Mutations in a minibinder against a bacterial CRM domain-containing protein

The target was a bacterial CRM domain-containing protein.

Target sequence: MDLTGKQRRHLRALGHHLDPVVQLGKAGLTDGVVAAVDAALERHELVKVRLGTECPDELDDVADTLSERLRAAVAQTLGRTILLYRRHPKEPKIKLPAGS

Starting binder: GRVRLSYRIARETLPDGSIGYHVLVFIEREEDGRFYVLPLEFRFPPGPDAERDFREEFREFQRELRRFLRDRPLDEGFLEELQRFYERIRRRLQ

This is the structural model for those sequences.
């Protein structure tokens, strides 16, 4: 799922103050974590995920895997956090700016 | 502030034949809407007792979680405290 630069900036502004809803620990990106992020995206179209200091996985690899498996867009990777967006198919709440 | 708790539970037979209960714990702060999701897995030997044993252990976990939430201020340190609580539970369930 691809976002335009304008859409990505809009989502980053919305996500700036979000707490991570899920944090990866020593076990890294497990199926349980993927399910938790999926459930979070079902409830809130924009969620933040954090890799804890003991997480062995690489940030970009985690972001790519989550994006692929959950069909979610990566709006930002920053420090040890990933901001993910997925439009709700029936009750979308976030309005993305049109164009680029 | 108040916290709303809810759970999603899925049962499955794991690759080694044991019975797994995959639990997602949803914790939402009513005051400001911040929320968190904690994935847990409870494992039991195959057989007719797994569901009963899960219900007993899950009820005890729910009591522990409610106690943790009651005893903690919802301040800047809350997320780190929650993560430490979660890791303690995860280690016990392994």
């Amino acid at each position: 799922m691809d976002l335009t630069g304008k859409q990505r900036r809009h989502l980053r502004a919305l996500g700036h103050h979000l707490d991570p809803v899920v944090q990866l620990g020593k076990a890294g990106l497990t199926d349980g974590v993927v399910a938790a992020v999926d459930a979070a995206l079902e409830r809130h179209e924009l969620v933040k995920v954090r890799l804890g200091t003991e997480c062995p996985d690489e940030l970009d690899d985690v972001a790519d895997t989550l994006s692929e498996r959950l069909r979610a867009a990566v709006a930002q990777t920053l420090g040890r956090t990933i901001l993910l967006y997925r439009r709700h198919p029936k009750e979308p709440k976030i309005k993305l700016p049109a164009g680029s | 502030g108040r916290v709303r708790l809810s759970y999603r539970i899925a049962r499955e037979t794991l690759p080694d034949g044991s019975i797994g209960y995959h639990v997602l714990v949803f914790i939402e702060r009513e005051e400001d809407g911040r929320f968190y999701v904690l994935p847990l897995e409870f494992r039991f030997p195959p057989g007719p007792d797994a569901e009963r044993d899960f219900r007993e252990e899950f009820r005890e976990f729910q009591r522990e979680l409610r106690r943790f939430l009651r005893d903690r201020p919802l301040d800047e340190g809350f997320l780190e405290e929650l993560q430490r609580f979660y890791e303690r539970i995860r280690r016990r369930l392994q």

All structures were computed rather than measured, as was every verdict on whether a mutation strengthened, weakened or maintained binding.

Step 1 changed F to Q at position 26 and R to K at position 34, and the pair was predicted to impair binding severely. Binder F26, on the second strand, had rested against target A39 and R43, while binder R34, on the third, had formed a salt bridge with target D19. The variant could not be placed reliably on the target. Lysine kept the charge, so losing the aromatic ring seemed the likelier cause, though the mutations were not separated.

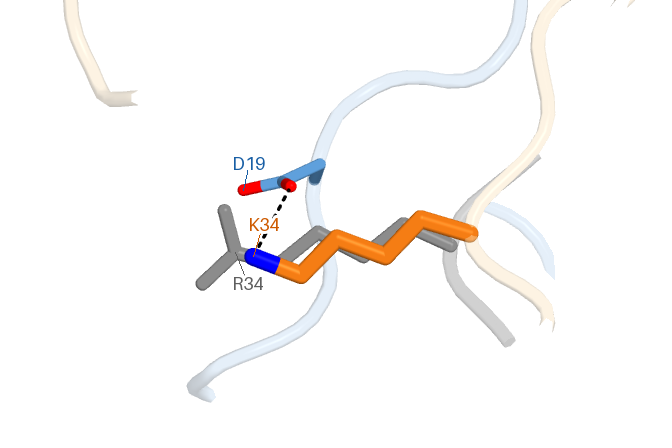
R to K at binder position 34 beside target D19, with the old side chain gray, the new one orange and target residues blue. Dashes in these pictures mark polar contacts in a single prediction; only those that persist from model to model count as bonds in the text.

Step 2 changed F to N at position 26. This variant was also predicted to bind far worse, and it had no dependable binding mode. A short, polar amide probably could not replace a ring covering the methyl group of target A39 and the hydrocarbon stem of R43.

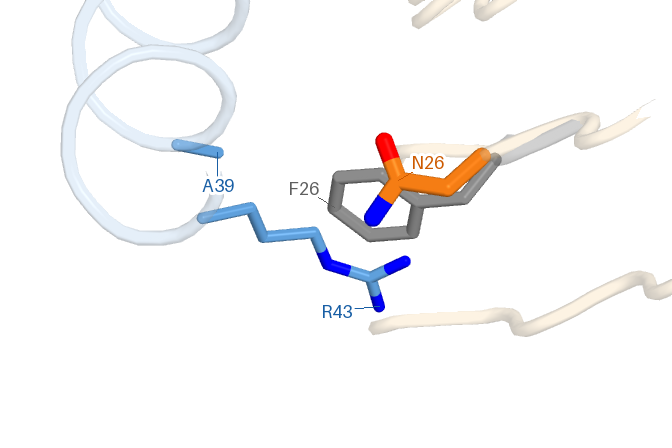
F to N at binder position 26, overlaid on the earlier design's pose, with target A39 and R43.

Step 3, L to G at position 24, was predicted to impair binding greatly. Binder L24 had reached from the second strand to A35 and A36 on a target helix, and without it no convincing complex emerged. Glycine removed that nonpolar cover and may also have loosened the strand.

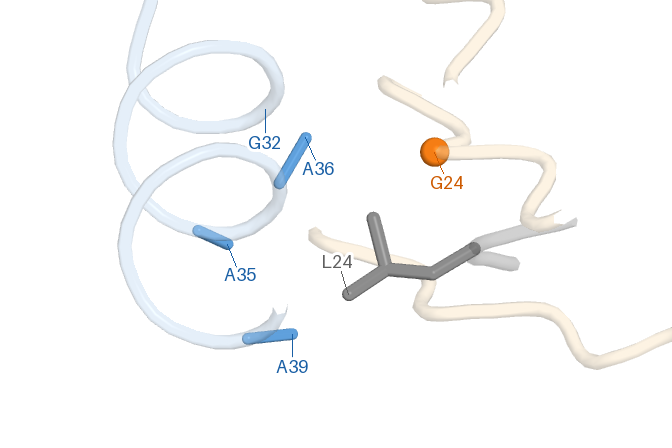
L to G at binder position 24, with target G32, A35, A36 and A39.

Step 4 combined G to I at position 20 with F to W at position 35, and predicted binding stayed about the same. Binder position 20 had no lasting contact with the target in either form. On the third strand, F35 had touched target V21, A40 and H44, and the larger W35 added R43. Binder E28 gained a salt bridge with target R43, but binder S6 and F26 lost their contacts with it, and binder Y36 lost its hydrogen bond to target D19. These changes may have offset one another, and the starting binder remained the best design so far.

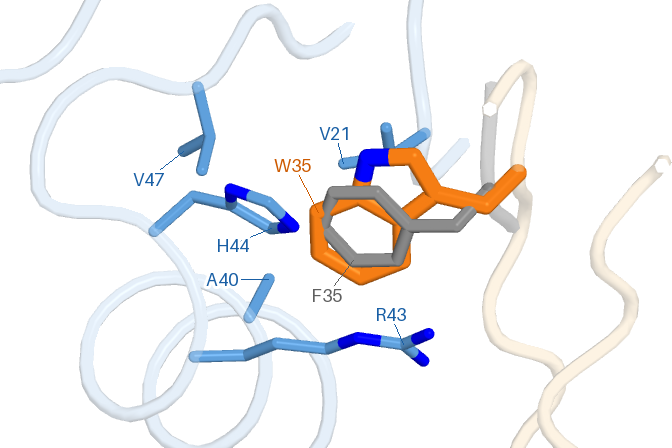
F to W at binder position 35, with target V21, A40, R43, H44 and V47.

In step 5, F to M at position 35 and Y to F at position 36 were predicted to leave binding essentially unchanged, and neither was kept. Binder M35 preserved the contacts with target V21, A40 and H44 and reached R43, suggesting that a flexible nonpolar chain could stand in for the ring. Without a hydroxyl, binder F36 gave up the hydrogen bond to target D19 and only grazed P20 and V21. Binder S6 again lost its hydrogen bond to target R43. Neither bond appeared essential.

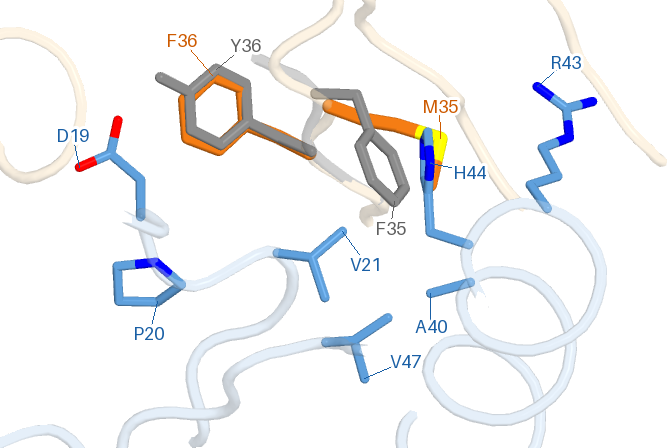
F to M at binder position 35 and Y to F at 36, with target D19, P20, V21, A40, R43, H44 and V47.

Step 6 changed V to A at position 37 and Q to V at position 83, giving a design predicted to bind much worse. Binder V37 had made a backbone hydrogen bond with target V21 and touched A36, while Q83, on the binder's second helix, had lain against target Q23. The variant's placement was uncertain. Alanine could still form the backbone bond, so lost side-chain bulk or a polar site poorly suited to valine were more plausible causes.

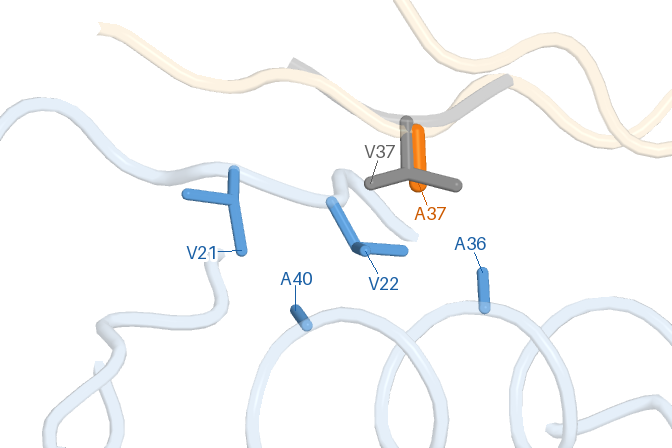
V to A at binder position 37, with target V21, V22, A36 and A40.

Step 7, Q to R at position 83, was predicted to impair binding. Binder R83 still touched target Q23, but binder R8 lost its salt bridge with target E42, and binder Y36 no longer lay against target D19. A positive charge near target R50 may have been unwelcome, although the local contacts did not explain those more distant losses.

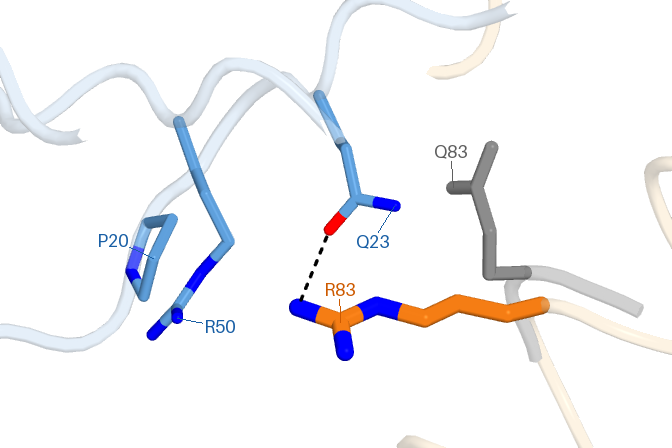
Q to R at binder position 83, with target P20, Q23 and R50.

With R to S at position 8 and F to Y at position 26, step 8 was predicted to bind far worse. No trustworthy complex was obtained. Serine could not reproduce the salt bridge from R8, on the binder's first strand, to target E42, and tyrosine added a hydroxyl to the ring that had covered target A39 and R43. Either could have been responsible.

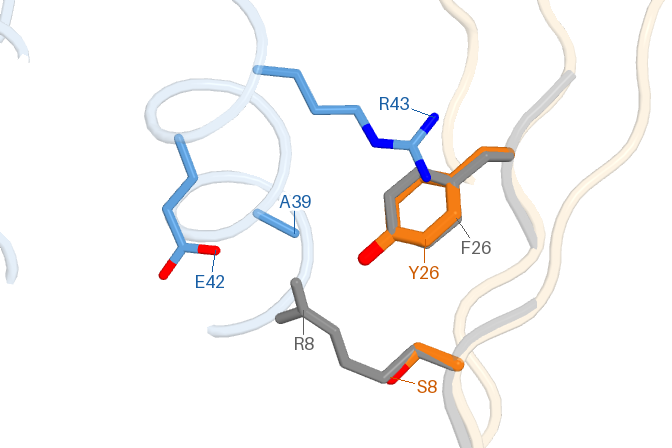
R to S at binder position 8 and F to Y at 26, overlaid on the earlier design's pose, with target A39, E42 and R43.

Step 9 changed R to Y at position 8 and R to H at position 34, which together were predicted to impair binding heavily. The binder again found no well-defined position. Its arginines had paired with target E42 and D19, and tyrosine and a mostly neutral histidine were probably poor partners for those acids.

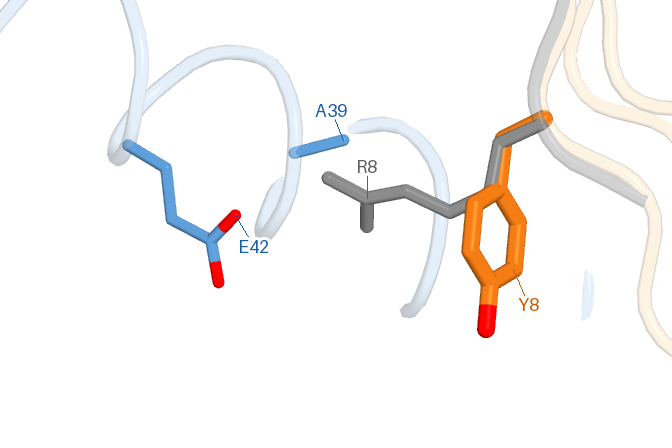
R to Y at binder position 8, overlaid on the earlier design's pose, with target A39 and E42.

Step 10 brought P to I at position 39 and Q to Y at position 83, and the result was predicted to bind much worse. Binder P39, on the third strand, had nestled against target G32, V33 and A36. The variant could not be modelled on the target with confidence. Isoleucine may have disturbed the close fit of the compact proline, or tyrosine may have crowded target Q23.

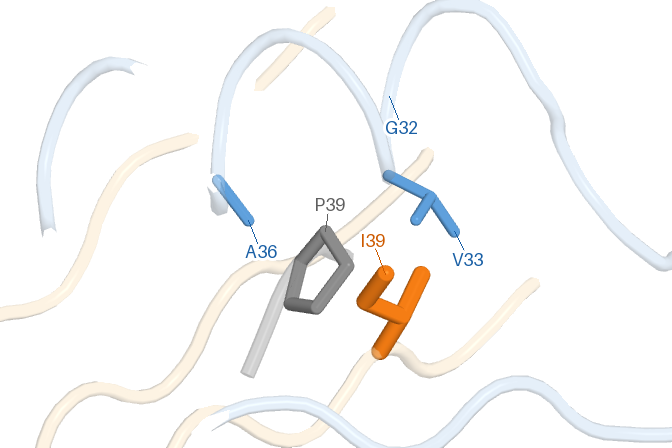
P to I at binder position 39, with target G32, V33 and A36.

Step 11, L to F at position 24, was predicted to impair binding sharply. Leucine's contacts with target A35 and A36 gave way to an unresolved binding mode. Phenylalanine was nonpolar too, so its rigid bulk was the likely problem against this helix face.

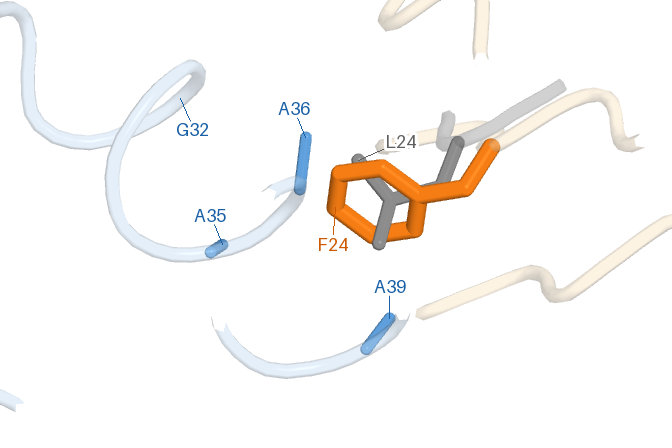
L to F at binder position 24, with target G32, A35, A36 and A39.

Step 12 changed L to Y at position 24 and was likewise predicted to bind far worse, with no reliable fit over target A35 and A36. Taken with glycine and phenylalanine, this suggested that the site needed a side chain close to leucine in size and shape.

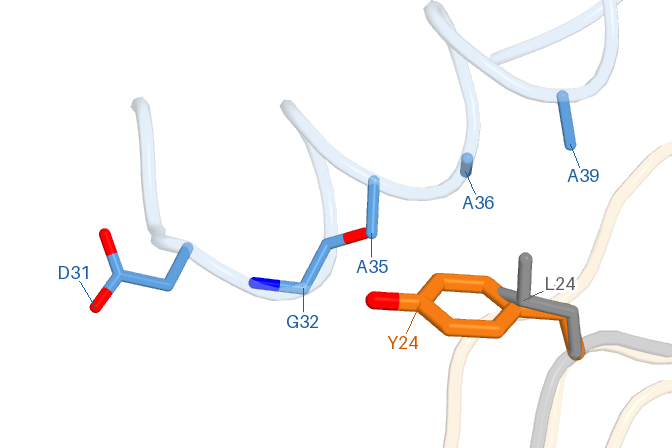
L to Y at binder position 24, overlaid on the earlier design's pose, with target D31, G32, A35, A36 and A39.

Step 13, E to P at position 30, was predicted to improve binding and became the best design so far. This binder loop position made no persistent target contact before or after. Elsewhere, binder E28 formed a salt bridge with target R43 and binder F35 reached the same arginine, while binder Y36 stopped resting against target D19. Proline may have stiffened the loop between the second and third strands, helping to position the residues on either side.

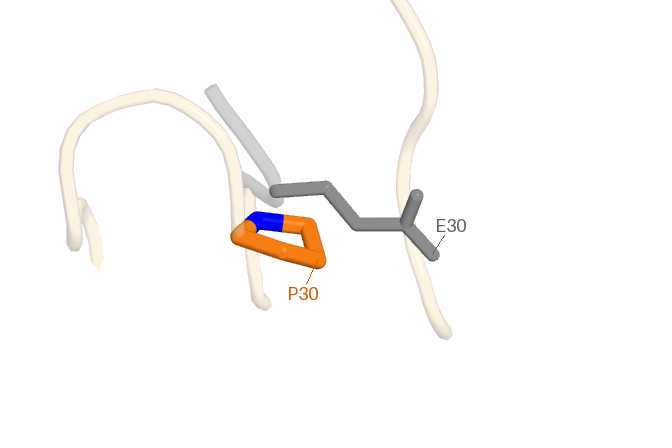
E to P at binder position 30, with no target residue near enough to draw.

Step 14 changed D to E at position 71 and was predicted to make little difference to binding. Neither acid at this binder loop position engaged the target steadily, and the charge was conserved. The mutation was not retained.

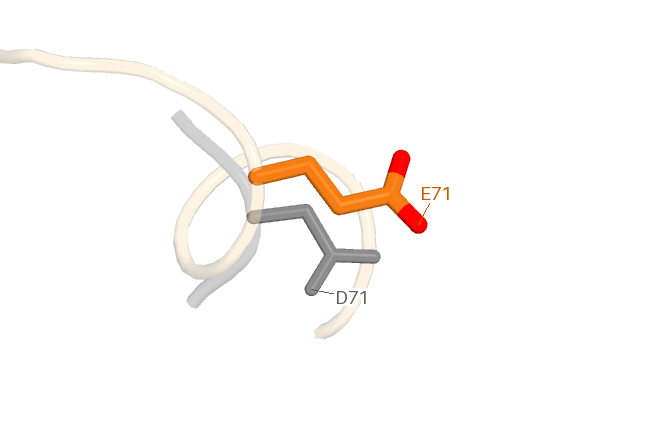
D to E at binder position 71, with no target residue near enough to draw.

In step 15, F to W at position 35, now alone on the P30 design, was predicted to impair binding and was dropped. Binder W35 kept the contacts with target V21, A40, R43 and H44 and extended to V47, while neighboring Y36 lost its hydrogen bond to target D19. That bond had also disappeared in steps 4 and 5 without a net penalty, so the contacts did not fully explain the decline.

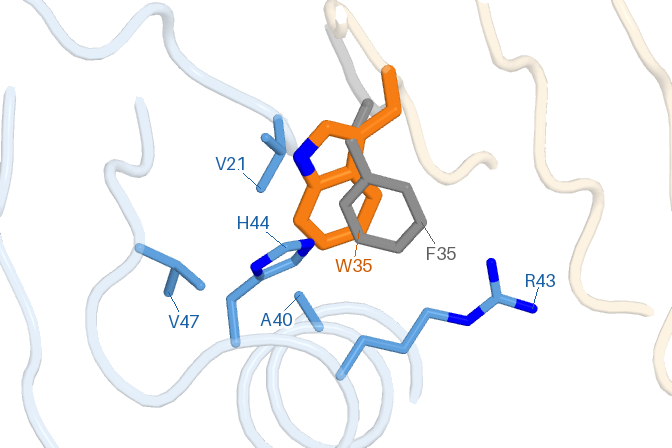
F to W at binder position 35 in the P30 design, with target V21, A40, R43, H44 and V47.

Step 16 changed E to D at position 80 and Y to Q at position 86, both on the second helix. The design was predicted to bind better, and both mutations were carried forward. Neither original residue had held a target contact, nor did Q86, but binder D80 made a hydrogen bond to target Q23. Binder Q83 gained a hydrogen bond to that glutamine and touched target G25, and binder L79 also reached Q23. Binder Y36 lost its bond to target D19. The helix seemed to have settled more closely around target Q23, though neither mutation could be credited alone.

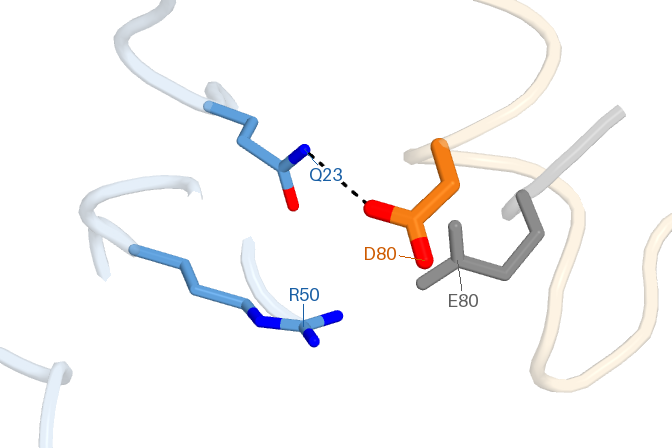
E to D at binder position 80, with target Q23 and R50.

Step 17 paired F to W at position 35 with D to R at position 53. Together they were predicted to improve binding, giving a new best design so far. As in step 15, binder W35 added target V47 to its contacts with V21, A40, R43 and H44. Position 53, on the binder's first helix, had no stable target contact with either charge. The contacts did not explain why this outcome differed from step 15. Tryptophan's value may have depended on R53 or on the mutations from step 16.

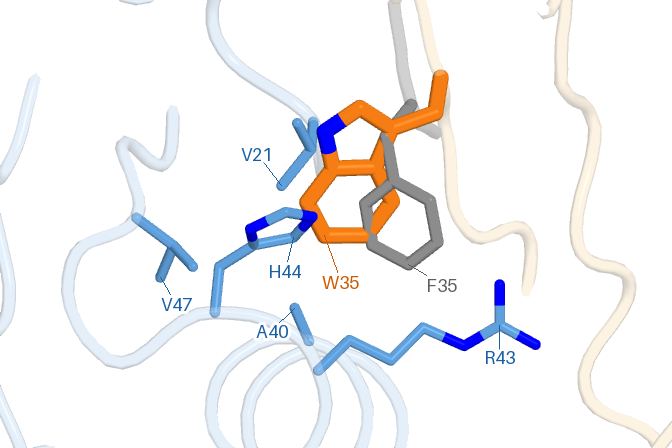
F to W at binder position 35 in the P30, D80 and Q86 design, with target V21, A40, R43, H44 and V47.

Step 18 changed L to M at position 24 and R to Q at position 34, and was predicted to impair binding markedly. Binder M24 still touched target A35 and A36 and added A39. Binder Q34 lay against target D19 but could not form the salt bridge. The lost charge was a plausible cause, although methionine may also have fitted less well than leucine.

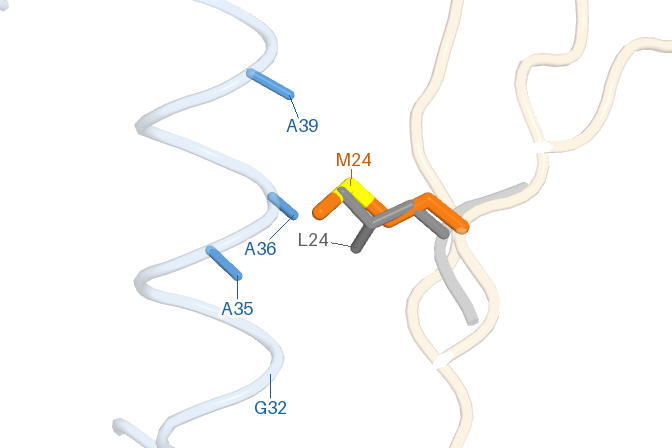
L to M at binder position 24, with target G32, A35, A36 and A39.

The best design overall came from step 17. It carried P30, W35, R53, D80 and Q86, had a confidently modelled interface and was predicted to bind far better than the start.

Final binder: GRVRLSYRIARETLPDGSIGYHVLVFIERPEDGRWYVLPLEFRFPPGPDAERRFREEFREFQRELRRFLRDRPLDEGFLDELQRFQERIRRRLQ

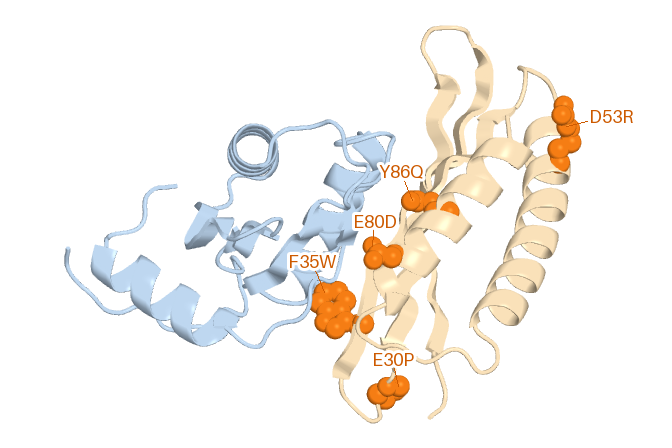
The whole final complex, with the target pale blue, the binder pale orange and side chains that differ from the start as orange spheres.

The predictions favored a closely fitted nonpolar surface against the target's alanine-rich helix, made of binder L24, F26, V37 and P39, with the V37 backbone bonded to target V21. The clearest warnings were against glycine or aromatic rings at position 24 and a small polar residue at 26. Mutations at 37 and 39 also fared badly, but only in pairs. Position 35 accommodated large nonpolar side chains beside target V21, A40, R43 and H44, with tryptophan's value depending on the rest of the binder.

Around that core, the favored design paired binder R8, R34 and E28 with target E42, D19 and R43, respectively. Every variant replacing R8 or R34 was predicted to bind far worse, though each carried another mutation. On the second helix, the predictions favored L79 against target P20 and Q23, a short acid at 80 that bonded to target Q23 and in the final model paired with R50, and glutamine rather than arginine at 83. They also favored proline at loop position 30. Like charges remained close between binder E87 and target E54 and between binder R91 and target K26, and whether relieving them would help was untested.